Reading a nanobody's grip on a MarR-type regulator, one replacement at a time

The most distinctive residue at this site is a glutamate, the only acidic side chain in a patch that is otherwise greasy, polar or positively charged. It belongs to a MarR family winged helix-turn-helix transcriptional regulator from Microbacterium, a member of a family of DNA-binding proteins that control gene expression.

Target sequence: MTSDTSSDHDLLFLSENPSWLLTRARHRAHQLVTEHLDAVGARRHHLRVLSVLVEHGPLPQVTIGQLAELDRADLSVAIDELEAEAIVARQPDPADGRRKIVRITDDGRTRVTQIGAALRAAQDELLAPLNLDERESFVAALRKLQP

The binder is a nanobody, and its residues are numbered straight along the chain rather than by an antibody scheme.

Starting nanobody: QVQLQESGGGLVQAGGSLRLSCAASERTDDINIFGWFRQGPGKEREFAAAIDLIFYKTYYADSVKGRFTISRDNDKNTVYLQMNSLKPDDTAVYYCAAAPFLLAKEYYRPSGYDYWGQGTQVTVSS

In silico complex, binder last:
């Protein structure tokens, strides 16, 4: 019944507040995504980089960092890790040989599908308490709350 | 092999609505992209809509944007195309297509998709 800490215990009285419910749902969503990604050996920064490349195609590393909202160090580590696994490749920019373009490889296409299955499993687990109509209404409501 | 079956086509008056369904023959855990294409009388097959199930991105042709909505069933085996405010120019055979993975710039090209349904006729009368 009681929570594990006094700060957690103090927060229980907000259990019906909509903003607090959203905070708890976000924490659960984050936990489930992390667990499912860990199970397939993927990391969140990898997901950010891959999401940008799937959306925009091959890009200079600097542009990926801007779009993925990753600082230079985190981006460099993520791309190095992805390249070491042959998920992405760097190649000279045909228009400017002084810079490198990062692209998803054929092995990377396969890797993205594995990550996709993990993300879907996380979403299914998160939404399992909701029936089909509730899921559609929930997503629609969340979209109305976007800025 | 994944087999796709469209349903929900038919005859509707201009201004009306239809919802198309595309059912996959088996669990599609390795299929992440679904698309809808259409082919009108005397025209080439053209892109209508696509959904990326990895990043939950949707894409629409300019001619249908704001009127059509692509979505998926929570069971992951069915994708829908809700078509509102239908016009005679929307008359076409509508095809469902699927692929394991496509980059965003590849969604509008039929050649990117590995699996296709047989099509369902939509006729919009004036």
């Amino acid at each position: 019944m009681t929570s594990d800490t006094s700060s957690d215990h103090d927060l229980l009285f907000l259990s019906e507040n909509p903003s607090w419910l959203l905070t708890r749902a976000r924490h659960r969503a984050h936990q489930l995504v992390t667990e499912h990604l860990d199970a397939v050996g993927a990391r969140r920064h990898h997901l950010r980089v891959l999401s940008v490349l799937v959306e925009h195609g091959p890009l200079p590393q600097v542009t990926i960092g801007q779009l993925a909202e990753l600082d230079r160090a985190d981006l460099s580590v993520a791309i190095d890790e992805l390249e070491a696994e042959a998920i992405v490749a760097r190649q000279p920019d045909p228009a400017d040989g002084r810079r490198k373009i990062v692209r998803i490889t054929d092995d990377g296409r396969t890797r993205v599908t594995q990550i996709g299955a993990a993300l879907r499993a996380a979403q299914d687990e998160l939404l399992a308490p909701l029936n089909l109509d509730e899921r559609e209404s929930f997503v629609a409501a969340l979209r109305k709350l976007q800025p | 092999q994944v087999q796709l079956q469209e349903s929900g086509g038919g005859l509707v008056q201009a201004g009306g609505s239809l919802r198309l369904s595309c059912a996959a023959s088996e669990r599609t855990d390795d299929i992440n992209i679904f698309g809808w294409f259409r082919q009108g009388p005397g025209k080439e097959r053209e892109f209508a809509a696509a959904i990326d199930l990895i990043f939950y991105k949707t894409y629409y042709a300019d001619s249908v944007k704001g009127r059509f909505t692509i979505s998926r069933d929570n069971d992951k085996n069915t994708v829908y195309l809700q078509m509102n405010s239908l016009k005679p120019d929307d008359t076409a055979v509508y095809y469902c297509a699927a692929a394991p993975f496509l980059l965003a710039k590849e969604y509008y090209r039929p050649s990117g998709y590995d699996y296709w349904g047989q099509g369902t006729q939509v006729t919009v009368s004036s």

Every structure and every outcome here comes from a computer model; nobody has measured binding in the lab.

The glutamate is the target's E55. In the starting model, binder K57 in CDR2 forms a salt bridge with it. Next door, the target's V54 meets F55 from CDR2 and F101, L103 and A104 from CDR3. Two target arginines frame the rest: R109 pairs with binder E106, while R120 takes part in hydrogen bonds with the CDR1 residues D29 and N32. I54 rests on the target's V112 and G116, and Y56 on its Q123. Each step below changes the parent sequence, meaning the best design so far.

What happens when two CDR3 side chains that touch V54 change size, through F101V and L103F? Predicted binding is weaker, and the parent sequence stays as it is. F101 had covered V54, R109 and V112, while L103 sat against V54. The model finds no dependable placement for the variant, so its new contacts can't be read. One possible reason is that phenylalanine is too large for position 103.

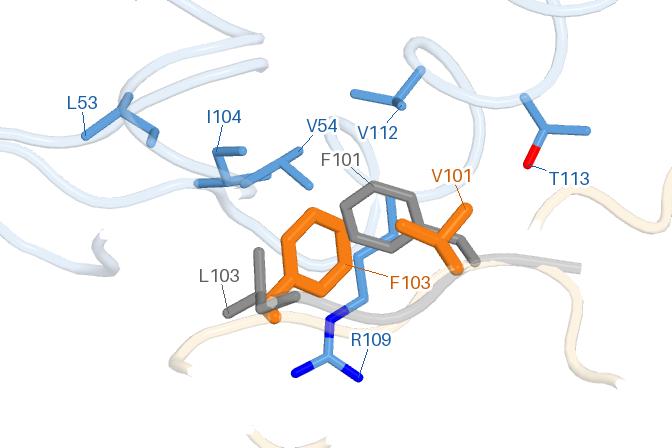
Close-up of F101V and L103F, with the old side chains in gray, the new ones in orange and target residues including V54, R109 and V112 in blue. In every panel, a dashed line is a polar contact in that particular model; the text follows the consensus of the predictions, so the two can differ.

What if CDR1 loses an acid and CDR3 gains a polar side chain, with D29I and L102N? This pair underperforms the parent sequence in silico and is not kept. D29 had reached R120 through its backbone, and L102 had only grazed V54. No reliable pose emerges for the variant. Isoleucine does remove a negative charge near the positive R120, which may contribute, though the pair can't be separated.

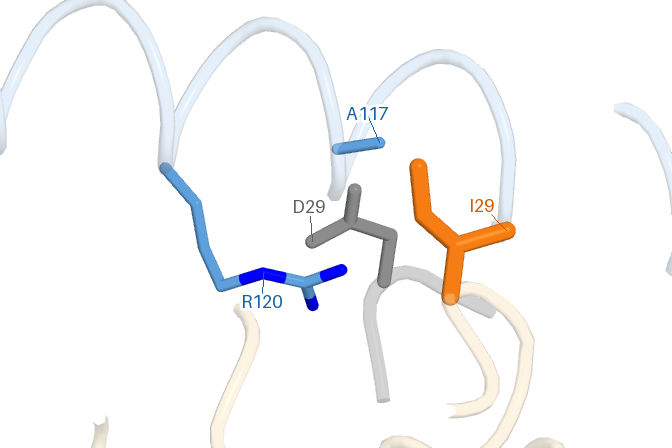
Close-up of D29I, with the target's A117 and R120.

Can CDR2 take a larger side chain at one position and a different ring at another, with I54F and Y59H? Predicted affinity is lower, so neither replacement is carried forward. I54 had nestled against V112 and G116, and Y59 had lightly touched E55. The variant has no trustworthy pose. Phenylalanine is bulkier than isoleucine, and may not fit where I54 sat.

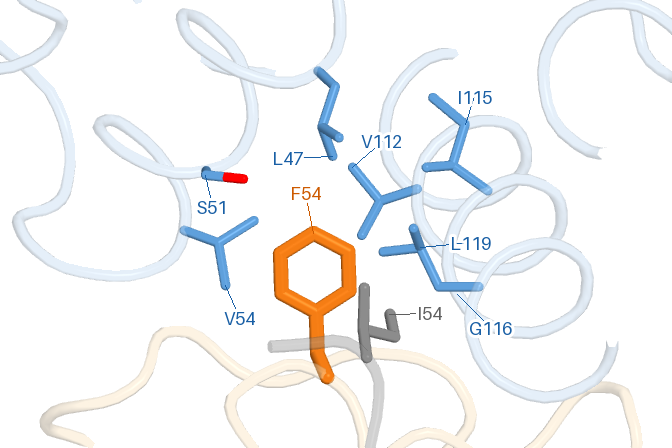
Close-up of I54F, with target residues including V112, G116 and L119.

How does the site respond to a new positive charge near E55 and a bare glycine in CDR3, with Y59R and L102G? Predicted binding is practically unchanged, and the parent sequence remains in place. R59 forms a salt bridge with E55 where Y59 made only slight contact, and G102 still brushes V54, now along with R109. Since K57 already pairs with E55 in the parent, a second positive partner may add little.

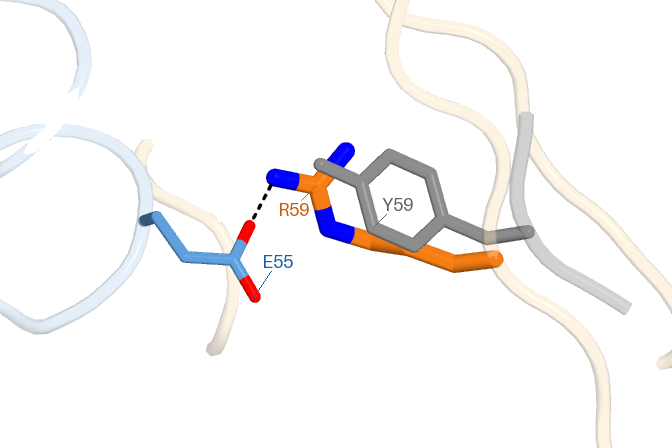
Close-up of Y59R, with the target's E55.

What do three changes across CDR1 and CDR3 do together: I31Y, F101Y and A104T? They are predicted to destabilize the complex, and the parent sequence holds. I31 had skimmed R120, and F101 had covered V54, R109 and V112. A104 had paired backbone to backbone with V54 while resting on E55. With no firm pose for the variant, the fate of these contacts is unknown. Threonine is larger than alanine, so crowding at 104 is one candidate cause among three changes.

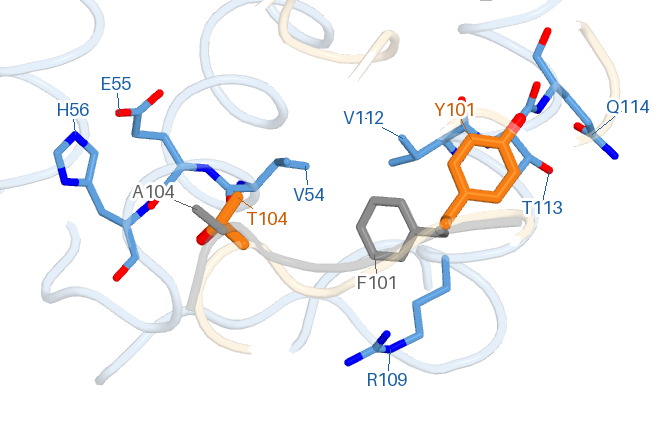
Close-up of F101Y and A104T, laid onto the earlier design's pose, with target residues including V54, E55 and R109.

Does a different trio, D29I, I31D and A104N, fare differently? Predicted affinity is again lower than the parent's, and nothing is kept. At stake are the D29 backbone bond to R120, the light touch of I31 on R120, and A104's hold on V54 and E55. The model doesn't settle on a pose. Asparagine, like threonine, is larger than alanine, which would fit a tight spot at 104 without proving it.

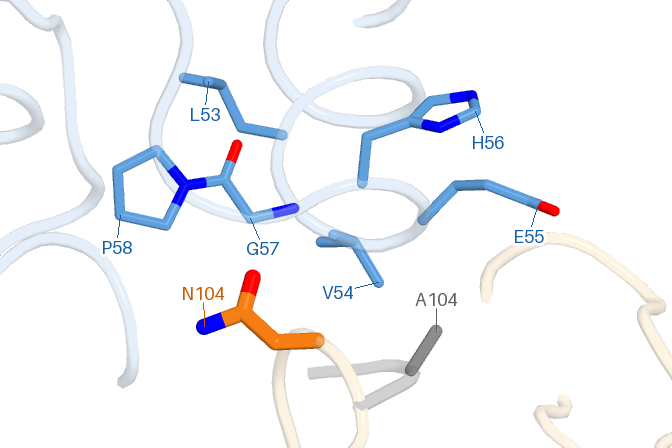
Close-up of A104N, laid onto the earlier design's pose, with target residues including V54, E55 and G57.

What if CDR2 gains a larger aromatic while CDR3 loses a methyl group, with Y56W and A104G? Predicted binding is stronger, and both replacements join the parent sequence. W56 lies against R120 as well as Q123, a broader reach that may come from its larger ring system. G104 keeps the backbone bond with V54 but gives up contact with E55. Elsewhere K57 now meets S51 and Y107 meets V54, while D29 loses its bond to R120, I54 its packing on V112, and F101 its packing on V54. The gain can't be assigned to either replacement alone.

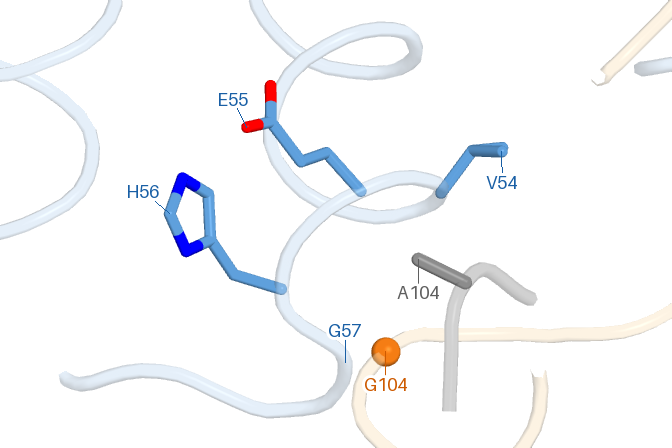
Close-up of A104G, with the target's V54, E55, H56 and G57.

What follows from D29S, I54V and G104A, the last of which restores the starting alanine? This trio is predicted to destabilize the complex severely, and the parent sequence is retained. In the parent, D29 has no lasting contact, I54 only lightly touches V112, T113, G116 and L119, and G104 holds its backbone bond with V54. No believable pose is found for the variant. The parent's contacts don't explain so large a drop.

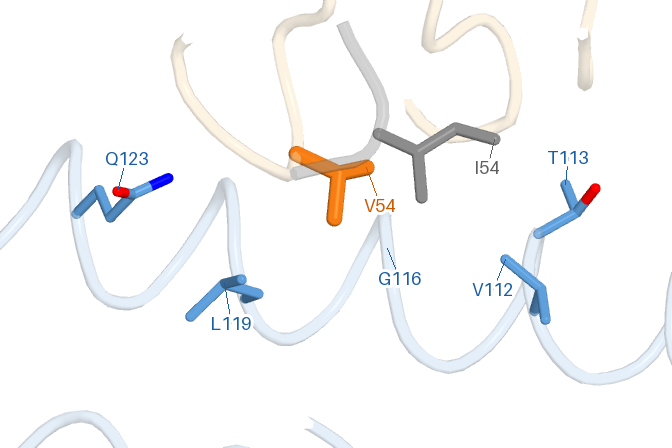
Close-up of I54V, with target residues including V112, T113 and G116.

Can CDR1 take an acid while CDR3 swaps a ring for an aliphatic chain, with N32D and Y107I? The variant falls far below the parent sequence in predicted affinity and is dropped. N32 had made slight contact with T113, and Y107 had leaned on V54. The variant's placement is too uncertain to interpret, and the earlier contacts don't show which replacement does the harm.

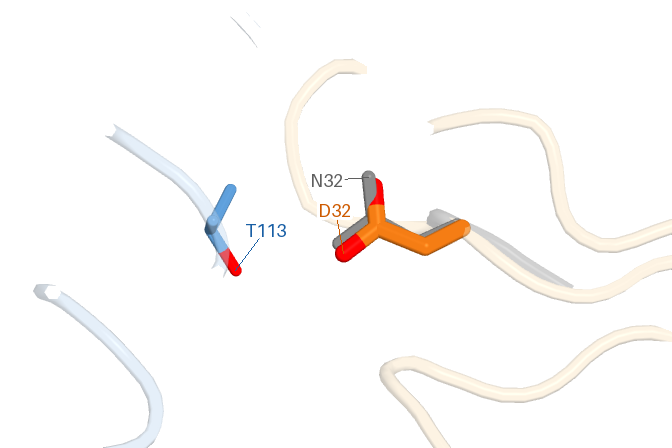
Close-up of N32D, laid onto the earlier design's pose, with the target's T113.

What if Y59 becomes aliphatic and L102 becomes acidic, as Y59L and L102E? Predicted binding is much weaker, and the parent sequence stands. Y59 had packed on E55, and L102 had grazed V54 beside it. The model offers no secure pose. A new negative charge close to the acidic E55 may be unwelcome, although Y59L could matter as well.

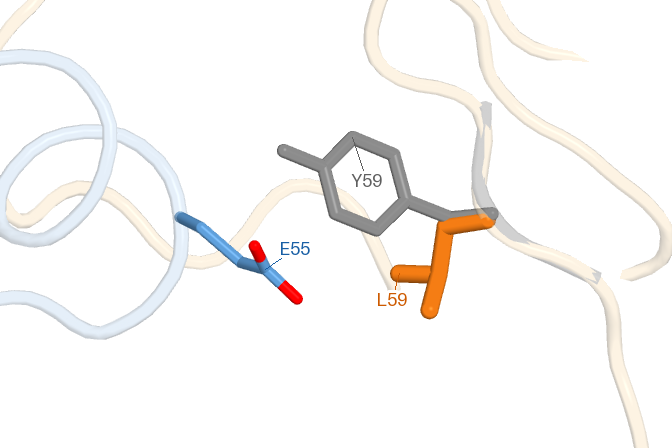
Close-up of Y59L, laid onto the earlier design's pose, with the target's E55.

How do W56V, Y59G and F101R behave as a set? They heavily underperform the parent sequence in silico, so none is adopted. W56 had covered R120 and Q123, Y59 had rested on E55, and F101 had packed on R109 and V112. The variant can't be placed with confidence. R101 would bring a positive charge toward the target's own R109, a likely source of repulsion, but two other contacts are put at risk too.

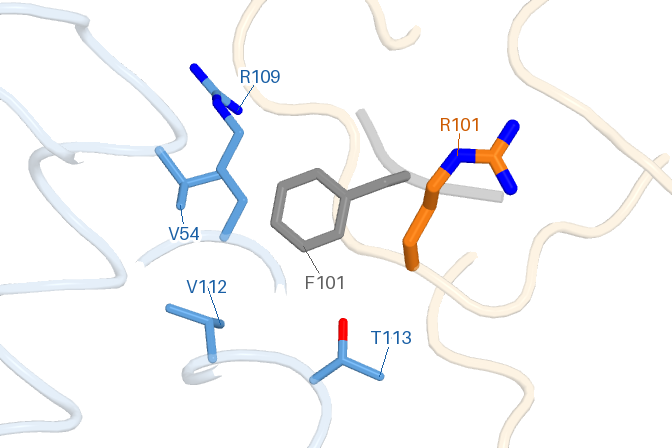
Close-up of F101R, with the target's V54, R109, V112 and T113.

What happens when three CDR3 positions change together, through P100R, F101V and L103I? Predicted affinity is far higher, and all three enter the parent sequence. R100 brushes T113, where P100 had no lasting contact. V101 keeps R109 and exchanges V112 for T113. I103 stays on I104 and gains R109, though it gives up V54. I54 also packs on V112, and E106 forms a salt bridge with R109. F101V appeared in the first step too, beside L103F, and lost there. Compact aliphatic side chains at both positions may suit this surface, but the share of each replacement is unknown.

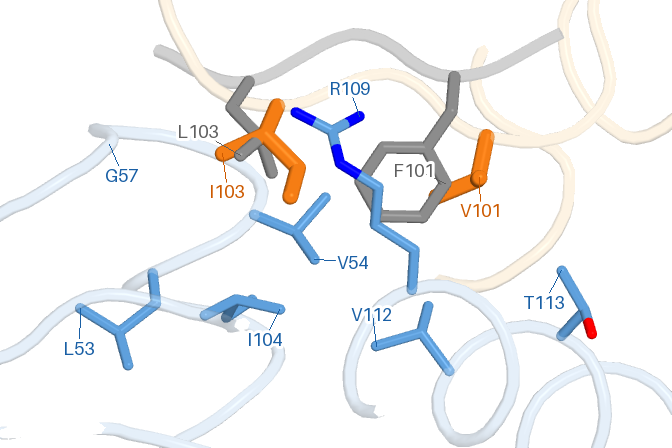
Close-up of F101V and L103I, with target residues including V54, I104, R109 and T113.

Will CDR3 accept larger side chains at 103 and 104, with a CDR2 change alongside, as Y59N, I103Y and G104I? The set is predicted to weaken binding greatly, and the parent sequence is unchanged. Y59 had packed on E55, I103 on I104 and R109, and G104 had bonded to V54 through its backbone. No clear pose remains. Isoleucine is much larger than glycine, so crowding at 104 is a reasonable suspicion.

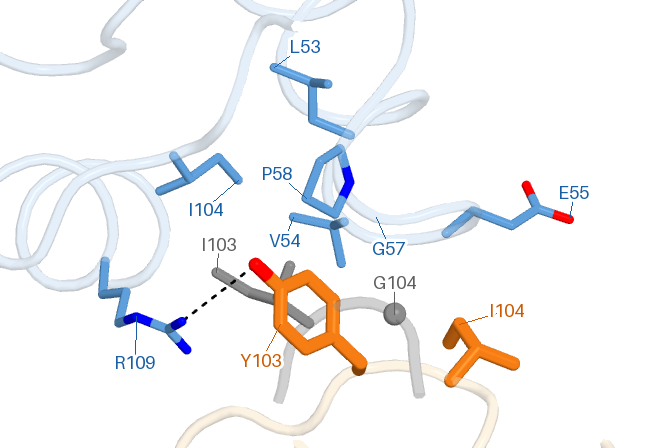
Close-up of I103Y and G104I, with target residues including V54, E55, I104 and R109.

What if CDR2 trades an acid for glycine and a tyrosine for a tryptophan, with D52G and Y59W? Predicted binding is weaker, and the pair is set aside. W59 still packs on E55, as Y59 did. D52 loses its slight touch on V54, and I103 moves from I104 to V54. These modest shifts don't clearly account for the result.

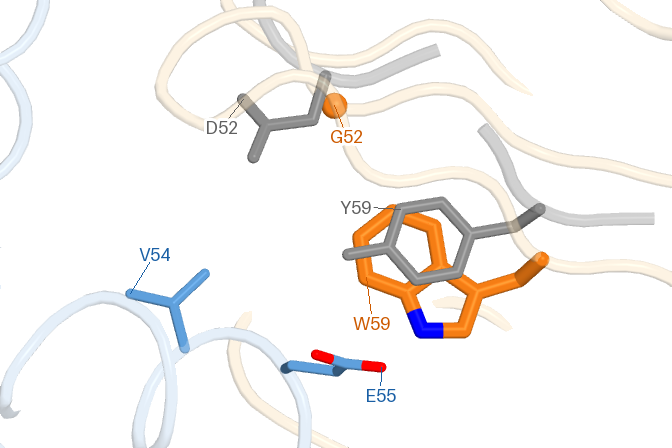
Close-up of D52G and Y59W, with the target's V54 and E55.

What do N32E, L102T and E106Y do in combination? Predicted affinity drops sharply, and the parent sequence survives intact. N32 had hydrogen-bonded to R120, L102 had lightly touched V54 and R109, and E106 had held a salt bridge with R109. The variant yields no usable pose. Tyrosine can't replace the negative charge opposite R109, which may be costly, though the trio leaves the blame shared.

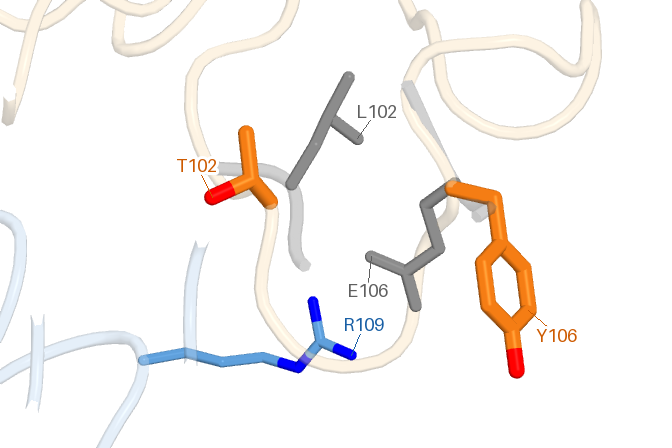
Close-up of L102T and E106Y, laid onto the earlier design's pose, with the target's R109.

Can a large aromatic in CDR1 and a positive charge in CDR3 work together, as N32W and Y107R? The pair outperforms the parent sequence in silico, and both are carried forward. W32 gives up the hydrogen bond to R120 but packs on T113, G116, A117 and R120. Where Y107 had packed on V54, R107 packs on E55, and its side chain hydrogen-bonds to the backbone of V54 and E55. R100 now packs on T113, and I103 trades I104 for V54. A positive side chain beside the acidic E55 is a sensible match, but the two replacements are not tested apart.

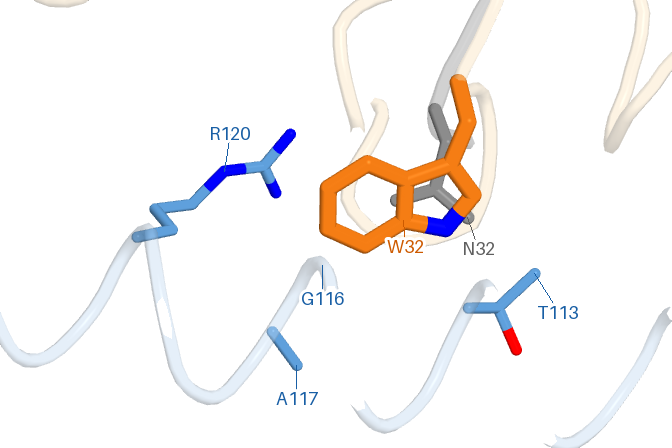
Close-up of N32W, with the target's T113, G116, A117 and R120.

How much change do three contact positions tolerate, with I54P, Y59T and V101S? The complex is predicted to be far less stable, and the parent sequence stays. P54 packs on V54 and V112 but loses T113 and G116, while T59 and S101 have no lasting contact. The whole pose shifts: W32 leaves T113, G116 and A117 for R109 and V112, and F55 now meets V112. Small polar side chains probably can't replace the packing of Y59 and V101.

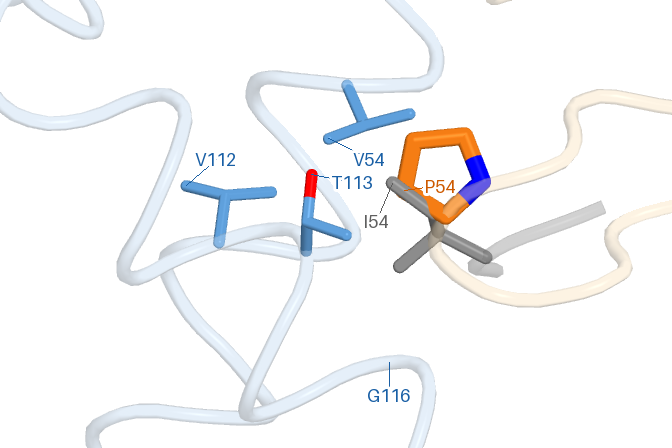
Close-up of I54P, with the target's V54, V112, T113 and G116.

The best design overall is therefore the parent sequence that came out of the N32W and Y107R step. It carries N32W, Y56W, P100R, F101V, L103I, A104G and Y107R, and its predicted binding is far stronger than that of the starting nanobody.

Final nanobody: QVQLQESGGGLVQAGGSLRLSCAASERTDDIWIFGWFRQGPGKEREFAAAIDLIFWKTYYADSVKGRFTISRDNDKNTVYLQMNSLKPDDTAVYYCAAARVLIGKERYRPSGYDYWGQGTQVTVSS

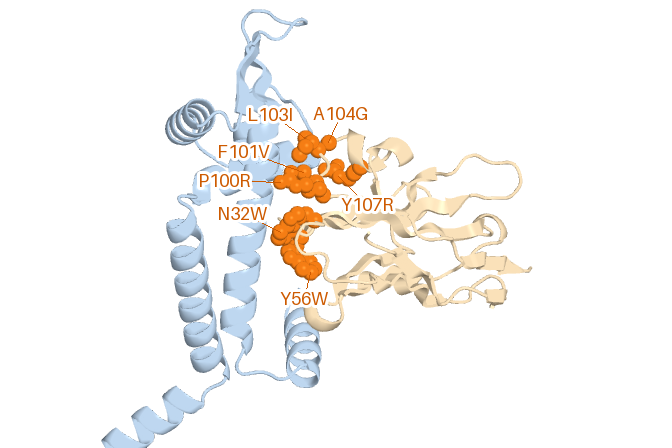
The whole final complex, with the target in pale blue, the binder in pale orange and the side chains that differ from the start as orange spheres.

What does this target want from a binder? Around E55, the predictions favor positive charge: K57 and R107 both engage it in the final model. More is not always better, since Y59R came with no gain, and an acid at 102 is best avoided, though L102E was tested only beside Y59L. Y59 itself is worth keeping, as no replacement there came with an improvement.

Beside V54, the predictions favor a very small residue at 104, where the backbone makes the bond. Glycine is in the best design, and every set with something larger put there lost, always with other changes present. F55, never altered, packs on L47, L50, S51 and V54.

Near R109, they favor an acid at 106 and compact aliphatic side chains at 101 and 103; a positive charge at 101 looks risky. Along T113, G116, A117 and R120, they favor a broad aromatic at 32, isoleucine at 54 and an acid at 29, which forms a salt bridge with R120 in the final model. Phenylalanine, valine and proline at 54 all sat in losing sets. Because every step combined replacements, these are leanings to test one at a time, not settled rules.